# Side-chain replacements in a minibinder against an SRPBCC family protein

The target was an SRPBCC family protein from Actinomycetota.

Target sequence: MTEVERRRTVAASPGAVWTLLADYGGIVAWASNVDHSCLLTDQESGVGAVRRIQSGRTALVETVRSWVPDEELSYEITGLPKVVRSVVSTWRIVPDDAGSIVTLTSAIDAGPRPPQRLIAKIAGRKLAEAADEMLAGLATHLDFDRSPATREETAHQERNNLTRSSGNEEETTP

Starting binder sequence: RSPYDYLRPLSGDWPEFAIAFLKSGLEEPEARGEFLEFARERAAEDGSPEVQRFSERLTAALDEADARDAA

Structure prediction before any mutation:
């Protein structure tokens, strides 16, 4: 069993992060390495929900194995070459002073023999690259809703209410 | 380029996996048998030209290395 882990601090609450992860068939909206995504099941969420993802020339089918709101999403990935026996990816969300720490861990099993462990090691490196792209997309999507300029403008607006008319900011903000 | 596309080499052109397997077999003489056995198993189970070619090239390179080490 080979595990790879990537993590990122995002400026959003665990609930906001979960809202994006929980829209299971809609991952294309925030994951920059996903070209298309859709649900394959009538069940849209929870254990047993299934999605299809297109990323480049690769199509993946991902079946939910764990669903803990605001904390954990885990799914098994199929559609990879048969020599990669199983891949289970797990998202974990932990509260942080700056928002959330989001971790994506992939567990790869290709078998116990030396050639199989080498396959899992190489697969692990590629899955880590995909994880970095997904985490960056998640953070960018959440940061856009809470851009630093917007947060700083809000802080300045609160201070400025005591010292001046703030009408010029409303004129530039619809 | 999707990172997932690089995980398809065992069913097509496999430069990354093939290079890694060859390097491991050349650097670790004790493990060559495992890599040779794996390559033969894949070739027996998968008749595709890519897998057959991979098995043949790996076998030739590691057999040559064994012959040189024995000399």
């Amino acid at each position: 069993m080979t595990e790879v882990e990537r993590r990122r601090t995002v400026a959003a609450s665990p609930g906001a992060v979960w809202t994006l992860l929980a829209d299971y068939g809609g991952i294309v909206a925030w994951a920059s390495n996903v070209d298309h995504s859709c649900l394959l099941t009538d069940q849209e969420s929870g254990v047993g929900a299934v999605r299809r993802i297109q990323s480049g020339r690769t199509a993946l089918v991902e079946t939910v194995r764990s669903w803990v709101p605001d904390e954990e999403l885990s799914y098994e990935i199929t559609g990879l070459p048969k020599v990669v026996r199983s891949v289970v990816s797990t998202w974990r969300i932990v509260p942080d002073d700056a928002g959330s720490i989001v971790t994506l861990t992939s567990a790869i099993d290709a078998g116990p023999r030396p050639p199989q462990r080498l396959i899992a090691k190489i697969a692990g490196r590629k899955l880590a690259e995909a994880a970095d792209e997904m985490l960056a997309g998640l953070a960018t999507h959440l940061d856009f809703d809470r851009s630093p300029a917007t947060r700083e403008e809000t802080a300045h607006q609160e201070r400025n209410n005591l010292t001046r008319s703030s009408g010029n900011e409303e004129e530039t903000t619809p | 380029r999707s990172p997932y596309d690089y995980l398809r080499p065992l069913s097509g052109d496999w430069p990354e996996f093939a290079i890694a397997f060859l390097k491991s077999g050349l650097e670790e003489p004790e493990a060559r048998g495992e890599f040779l056995e794996f390559a033969r198993e894949r070739a027996a189970e998968d008749g595709s030209p890519e897998v057959q070619r991979f098995s043949e090239r790996l076998t030739a390179a590691l057999d040559e290395a064994d012959a040189r080490d024995a000399a």

All structures and binding changes described here were predicted by a model, and none was measured experimentally.

## Candidate 1

The binder replacements p.Pro3Leu/p.Glu34Ala involved two helices. Pro3, in helix 1, had rested against target Glu129, Ala130 and Glu133, while Glu34, in helix 3, had formed a salt bridge with target Arg113 and touched Pro114 and Pro115. The modelled interaction became far weaker than the starting design's. No reliable pose emerged, and either replacement could have been responsible.

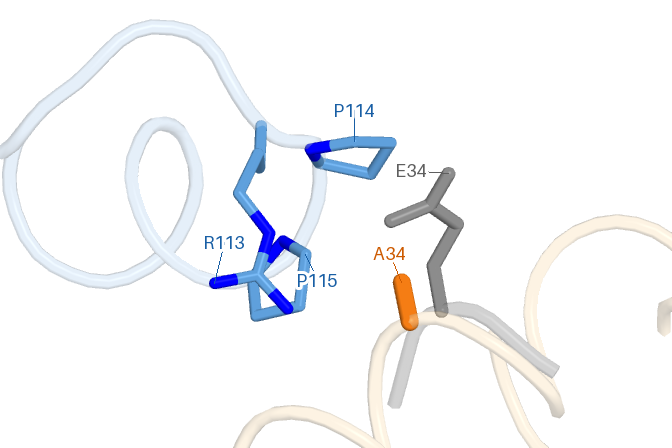
Binder p.Glu34Ala overlaid on the earlier pose, with the old side chain gray, the new one orange, and target Arg113, Pro114 and Pro115 blue. In every panel, a dashed line is a polar contact in that particular model; a bond that most other predictions lack is treated as absent in the text.

## Candidate 2

Before p.Leu7Ile/p.Phe38Arg, binder Leu7 in helix 1 touched target Leu80, Ala123, Lys126 and Leu127, and binder Phe38 in helix 3 covered target Pro115 and Ile119. This candidate was much less likely to bind, by the model, and its placement was uncertain. A charge on that nonpolar patch may have been costly, although the two replacements were not separated.

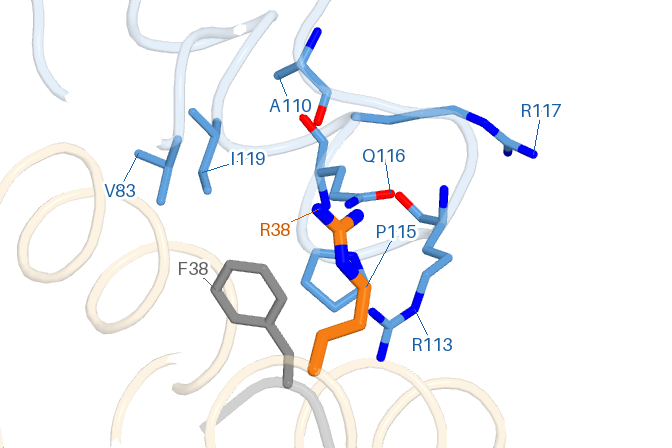
Binder p.Phe38Arg on the earlier pose, near target Arg113, Pro115 and Ile119.

## Candidate 3

Next came p.Tyr4Val/p.Ala20Trp. In helix 1, binder Tyr4 had lain against target Ser55, Thr58, Leu60, Leu127 and Ala130; in helix 2, binder Ala20 had met target Leu118. The modelled interaction weakened sharply, leaving no dependable pose. Losing the broad ring, crowding Leu118, or both could explain this.

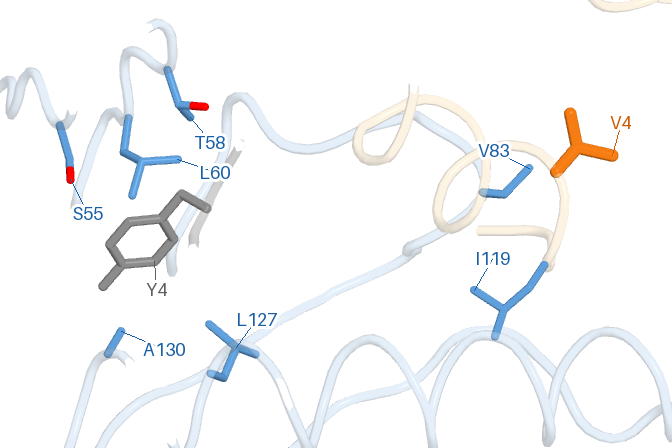
Binder p.Tyr4Val on the earlier pose, among target Ser55, Thr58, Leu60 and Leu127.

## Candidate 4

The pair p.Asp5Ala/p.Phe35Leu altered helices 1 and 3. Binder Asp5 had hydrogen-bonded to target Arg57 and Thr58, and binder Phe35 had touched target Pro114, Pro115 and Leu118. By the model, binding became far less likely. The binder could not be placed reliably, perhaps because it had lost both polar anchoring and nonpolar bulk.

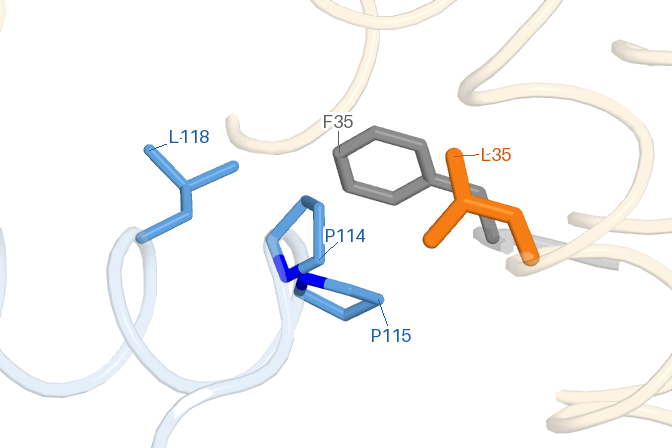
Binder p.Phe35Leu on the earlier pose, beside target Pro114, Pro115 and Leu118.

## Candidate 5

On its own, p.Pro3Phe replaced the helix 1 proline lying against target Glu129, Ala130 and Glu133. The modelled interaction was much weaker, with no trustworthy pose. Compact proline suits the start of a helix, and a larger nonpolar residue may have fitted poorly here, consistent with the leucine in candidate 1.

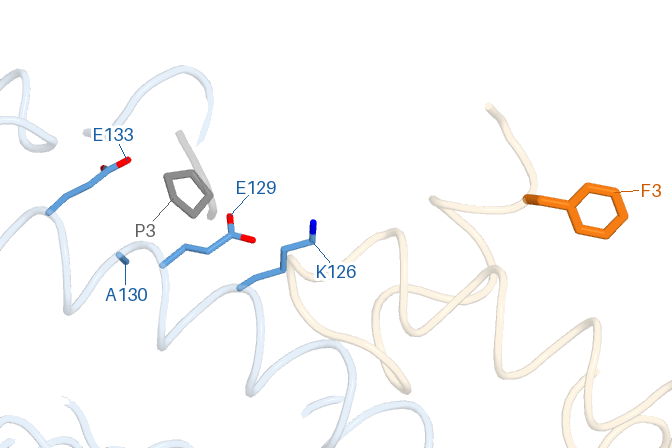
Binder p.Pro3Phe on the earlier pose, facing target Glu129, Ala130 and Glu133.

## Candidate 6

The single replacement p.Asp5Ala removed the binder carboxylate that had hydrogen-bonded to the target backbone at Arg57 and Thr58, and to the Thr58 side chain. Binding was far less likely, by the model, and the pose was unresolved. Those bonds probably helped hold helix 1 in place. This replacement was damaging by itself, so candidate 4 revealed little about position 35.

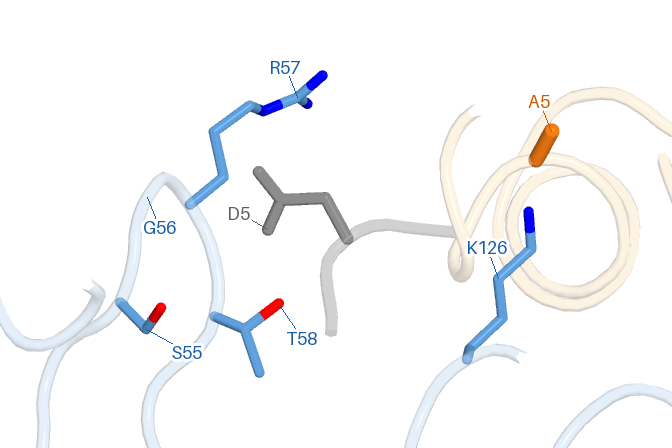
Binder p.Asp5Ala on the earlier pose, beside target Gly56, Arg57 and Thr58.

## Candidate 7

In helix 2, p.Phe17Leu exchanged a ring that had touched target Ile119 and Ile122. The modelled interaction was essentially unchanged, so the starting sequence remained the working design. In a shifted pose, binder Leu17 reached only Ile119, and binder Phe35 left target Pro114. An aromatic ring was apparently dispensable at position 17.

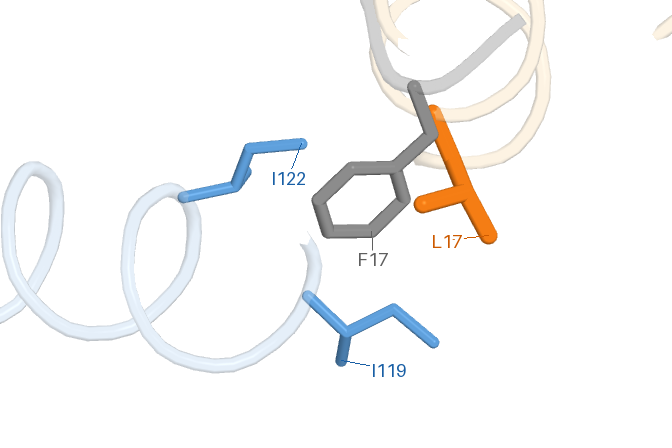
Binder p.Phe17Leu with target Ile119 and Ile122.

## Candidate 8

With p.Phe17Tyr, the same ring beside target Ile119 and Ile122 gained a hydroxyl. The model made this candidate much less likely to bind and gave it no dependable placement. A polar group may have been hard to bury between isoleucines, whose side chains offer no hydrogen-bond partner.

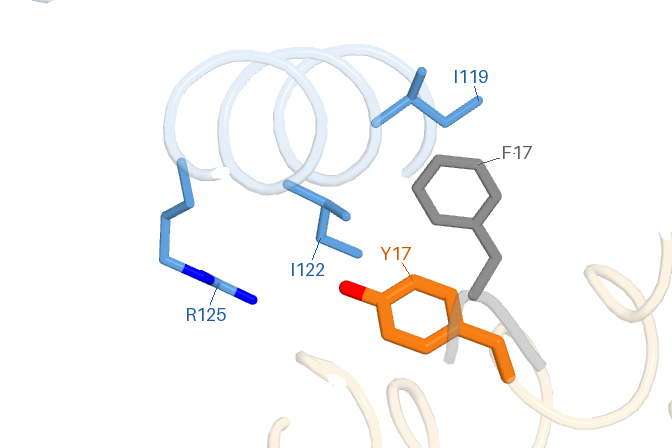
Binder p.Phe17Tyr on the earlier pose, near target Ile119, Ile122 and Arg125.

## Candidate 9

Both replacements in p.Tyr4His/p.Tyr6Ile lay in helix 1, where binder Tyr4 had occupied the target patch around Leu60 and Leu127, and binder Tyr6 had leaned on target Lys126. The modelled interaction grew far weaker, and no contacts could be trusted. Smaller, more polar histidine may have filled the patch poorly, though position 6 could also have contributed.

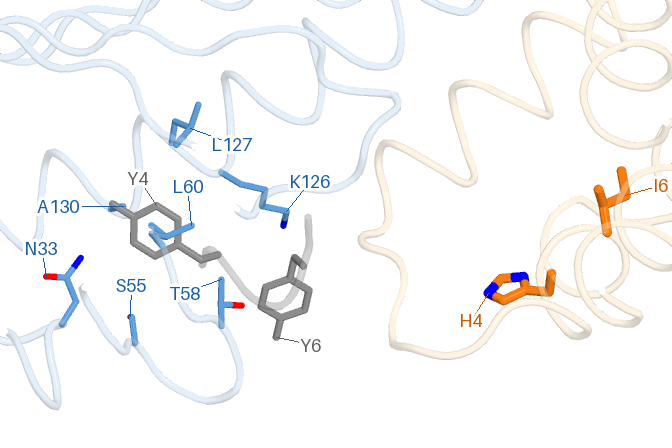
Binder p.Tyr4His/p.Tyr6Ile on the earlier pose, with target Thr58, Leu60, Lys126 and Leu127.

## Candidate 10

The replacement p.Phe17Ile put a branched aliphatic side chain where the helix 2 ring had met target Ile119 and Ile122. The modelled interaction got stronger, and this became the working design. Binder Ile17 touched Ile119 in a shifted pose; binder Glu34 lost its salt bridge to target Arg113, and binder Phe35 lost target Pro114. These losses did not explain the gain. Since leucine had been neutral, isoleucine's particular shape may have mattered.

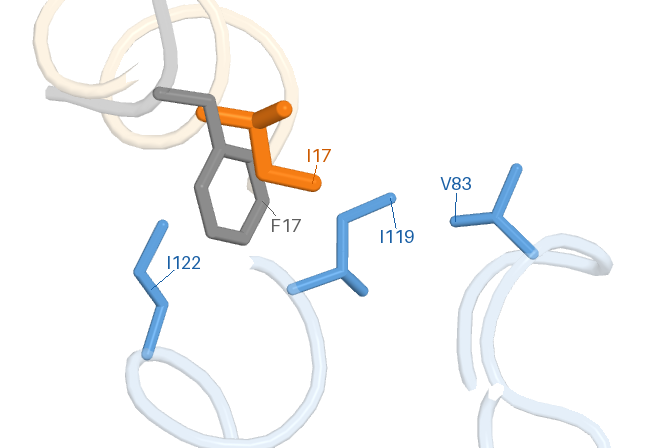
Binder p.Phe17Ile with target Val83, Ile119 and Ile122.

## Candidate 11

On the new working design, p.Ser11Glu changed a binder loop residue that had only grazed target Pro81. By the model, the candidate was far less likely to bind, and no clear pose formed. So marginal a contact hardly explained this, although a longer, charged side chain might have disturbed the loop or its nonpolar surroundings.

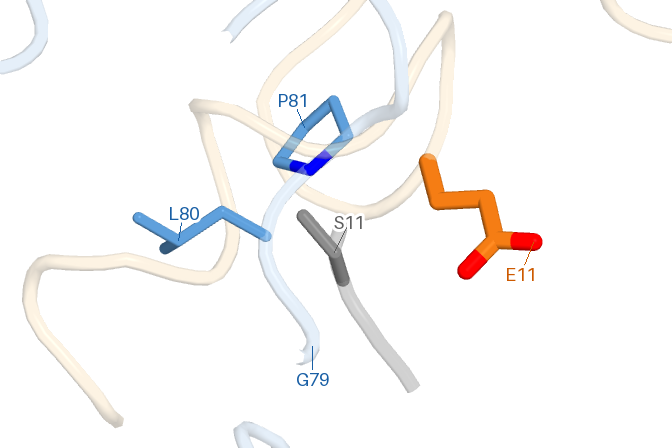
Binder p.Ser11Glu on the earlier pose, near target Gly79, Leu80 and Pro81.

## Candidate 12

In helix 3, p.Phe38Trp enlarged a ring that by then contacted target Val83, Pro115, Gln116 and Ile119. The modelled interaction weakened greatly. With the placement uncertain, crowding by the larger indole was plausible but unconfirmed.

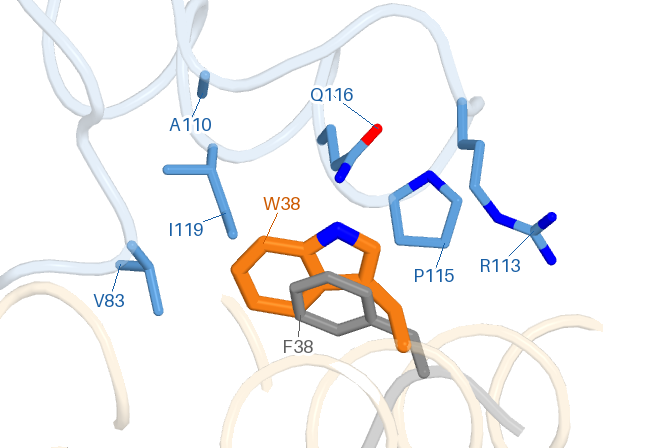
Binder p.Phe38Trp among target Val83, Pro115, Gln116 and Ile119.

## Candidate 13

The pair p.Ala20Leu/p.Glu34Asp enlarged the helix 2 residue facing target Leu118 and shortened the helix 3 residue lying against target Pro114 and Pro115. Binding became much less likely, by the model, without a reliable pose. As in candidate 3, position 20 may have lacked room, but neither candidate changed it alone.

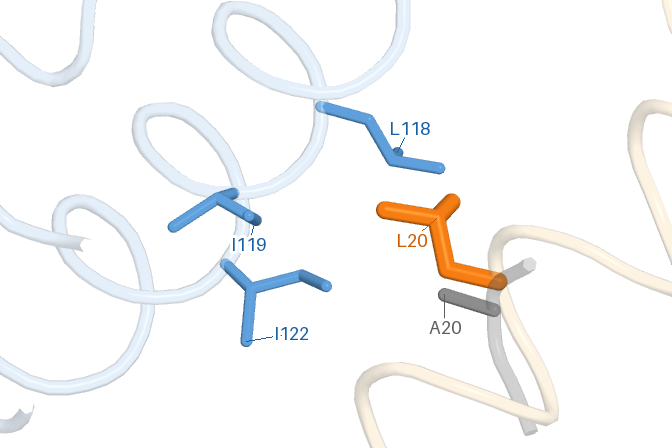
Binder p.Ala20Leu on the earlier pose, facing target Leu118, Ile119 and Ile122.

## Candidate 14

Before p.Asp13Phe/p.Arg42Met, binder Asp13 in helix 2 formed a salt bridge with target Lys126, and binder Arg42 in helix 3 touched target Val83. The modelled interaction became far stronger, and both replacements joined the working design. The pose shifted: binder Phe13 met target Pro81, Met42 kept the contact with target Val83, and binder Ile17 gained target Ile122. Nonpolar side chains probably suited this hydrophobic target loop better than charged ones, though neither replacement could be credited separately.

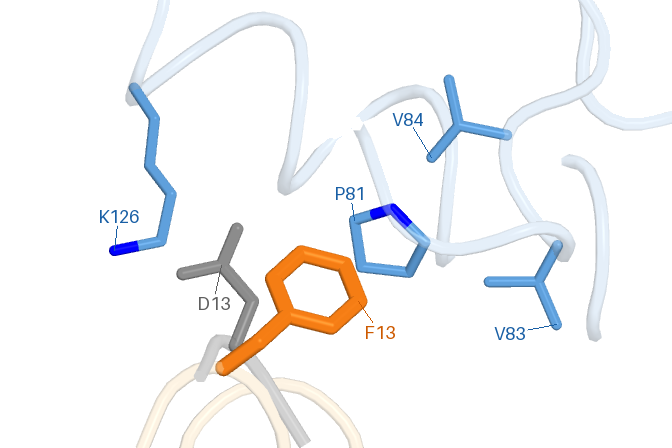
Binder p.Asp13Phe with target Pro81, Val83, Val84 and Lys126.

## Candidate 15

The replacement p.Pro15Arg altered a helix 2 residue with no consistent target contact. This candidate was more likely to bind, by the model, and was carried forward. Binder Arg15 made no lasting contact either, so the effect was presumably indirect, perhaps through freeing the helix backbone from proline's constraints.

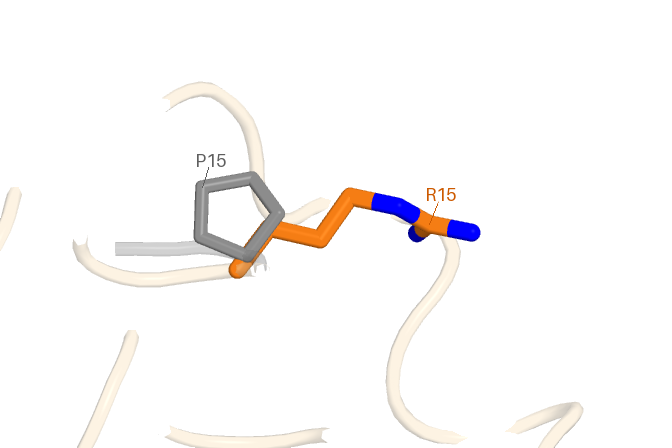
Binder p.Pro15Arg, with no target residue close enough to be drawn.

## Candidate 16

In helix 3, p.Glu41Phe replaced a glutamate that had paired with target Arg113. The modelled interaction got weaker, and the working design was kept. Binder Phe41 only brushed Arg113, suggesting that the ring offered little in return for the lost salt bridge.

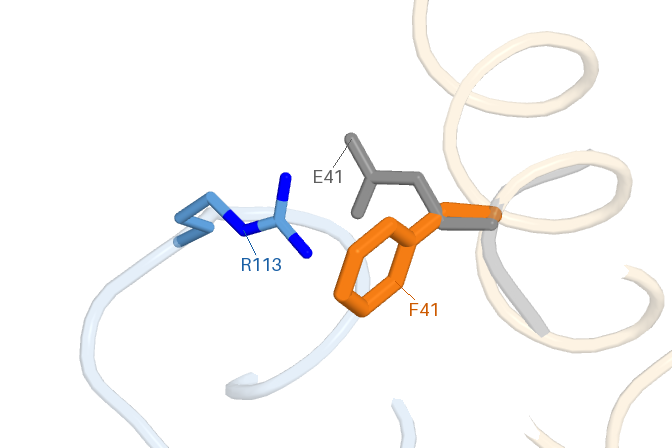
Binder p.Glu41Phe beside target Arg113.

## The final design and the target's preferences

Candidate 15 ranked best overall. It carried p.Asp13Phe/p.Pro15Arg/p.Phe17Ile/p.Arg42Met and was far more likely to bind than the starting design, by the model.

Final binder sequence: RSPYDYLRPLSGFWREIAIAFLKSGLEEPEARGEFLEFAREMAAEDGSPEVQRFSERLTAALDEADARDAA

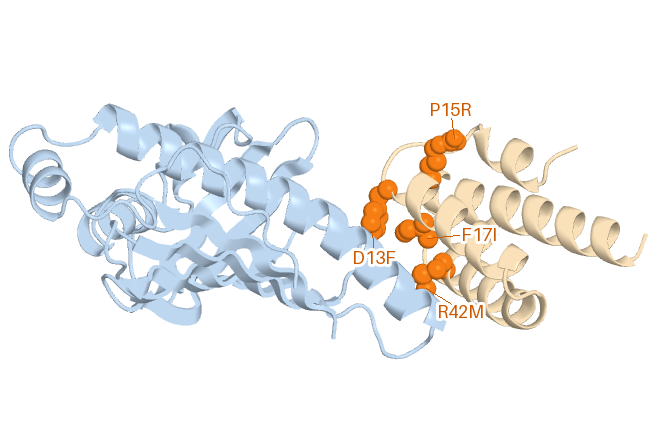
The whole final complex, with the target pale blue, the binder pale orange, and side chains that differ from the start shown as orange spheres.

The predictions favored a nonpolar face on binder helices 2 and 3, covering the target's Pro81 to Val84 loop and its Pro114 to Lys126 helical stretch. In the confidently modelled final interface, binder Phe13 spanned target Pro81, Val84, Ile122, Ala123 and Lys126, while binder Trp14 met target Val83. Binder Ile17, Ala20, Phe21, Phe35 and Phe38 shared the target ridge of Pro115, Leu118, Ile119 and Ile122, with binder Glu34 against target Pro114 and Pro115. Acidic side chains suited the basic rim, where binder Glu16 paired with target Arg125 and Lys126, and binder Glu41 with target Arg113.

Within the binder, the model preferred isoleucine at 17, phenylalanine at 38, glutamate at 41 and arginine over proline at 15. It also favored Phe13 together with Met42, although Met42 was not among the final contacts. It disfavored tyrosine at 17, tryptophan at 38 and glutamate at 11; bulk at 20 and charge at 38 were suspect only from paired replacements. Pro3 and Asp5 mattered in the starting design, so keeping them would be the cautious choice, even though helix 1 was absent from the final predicted contacts.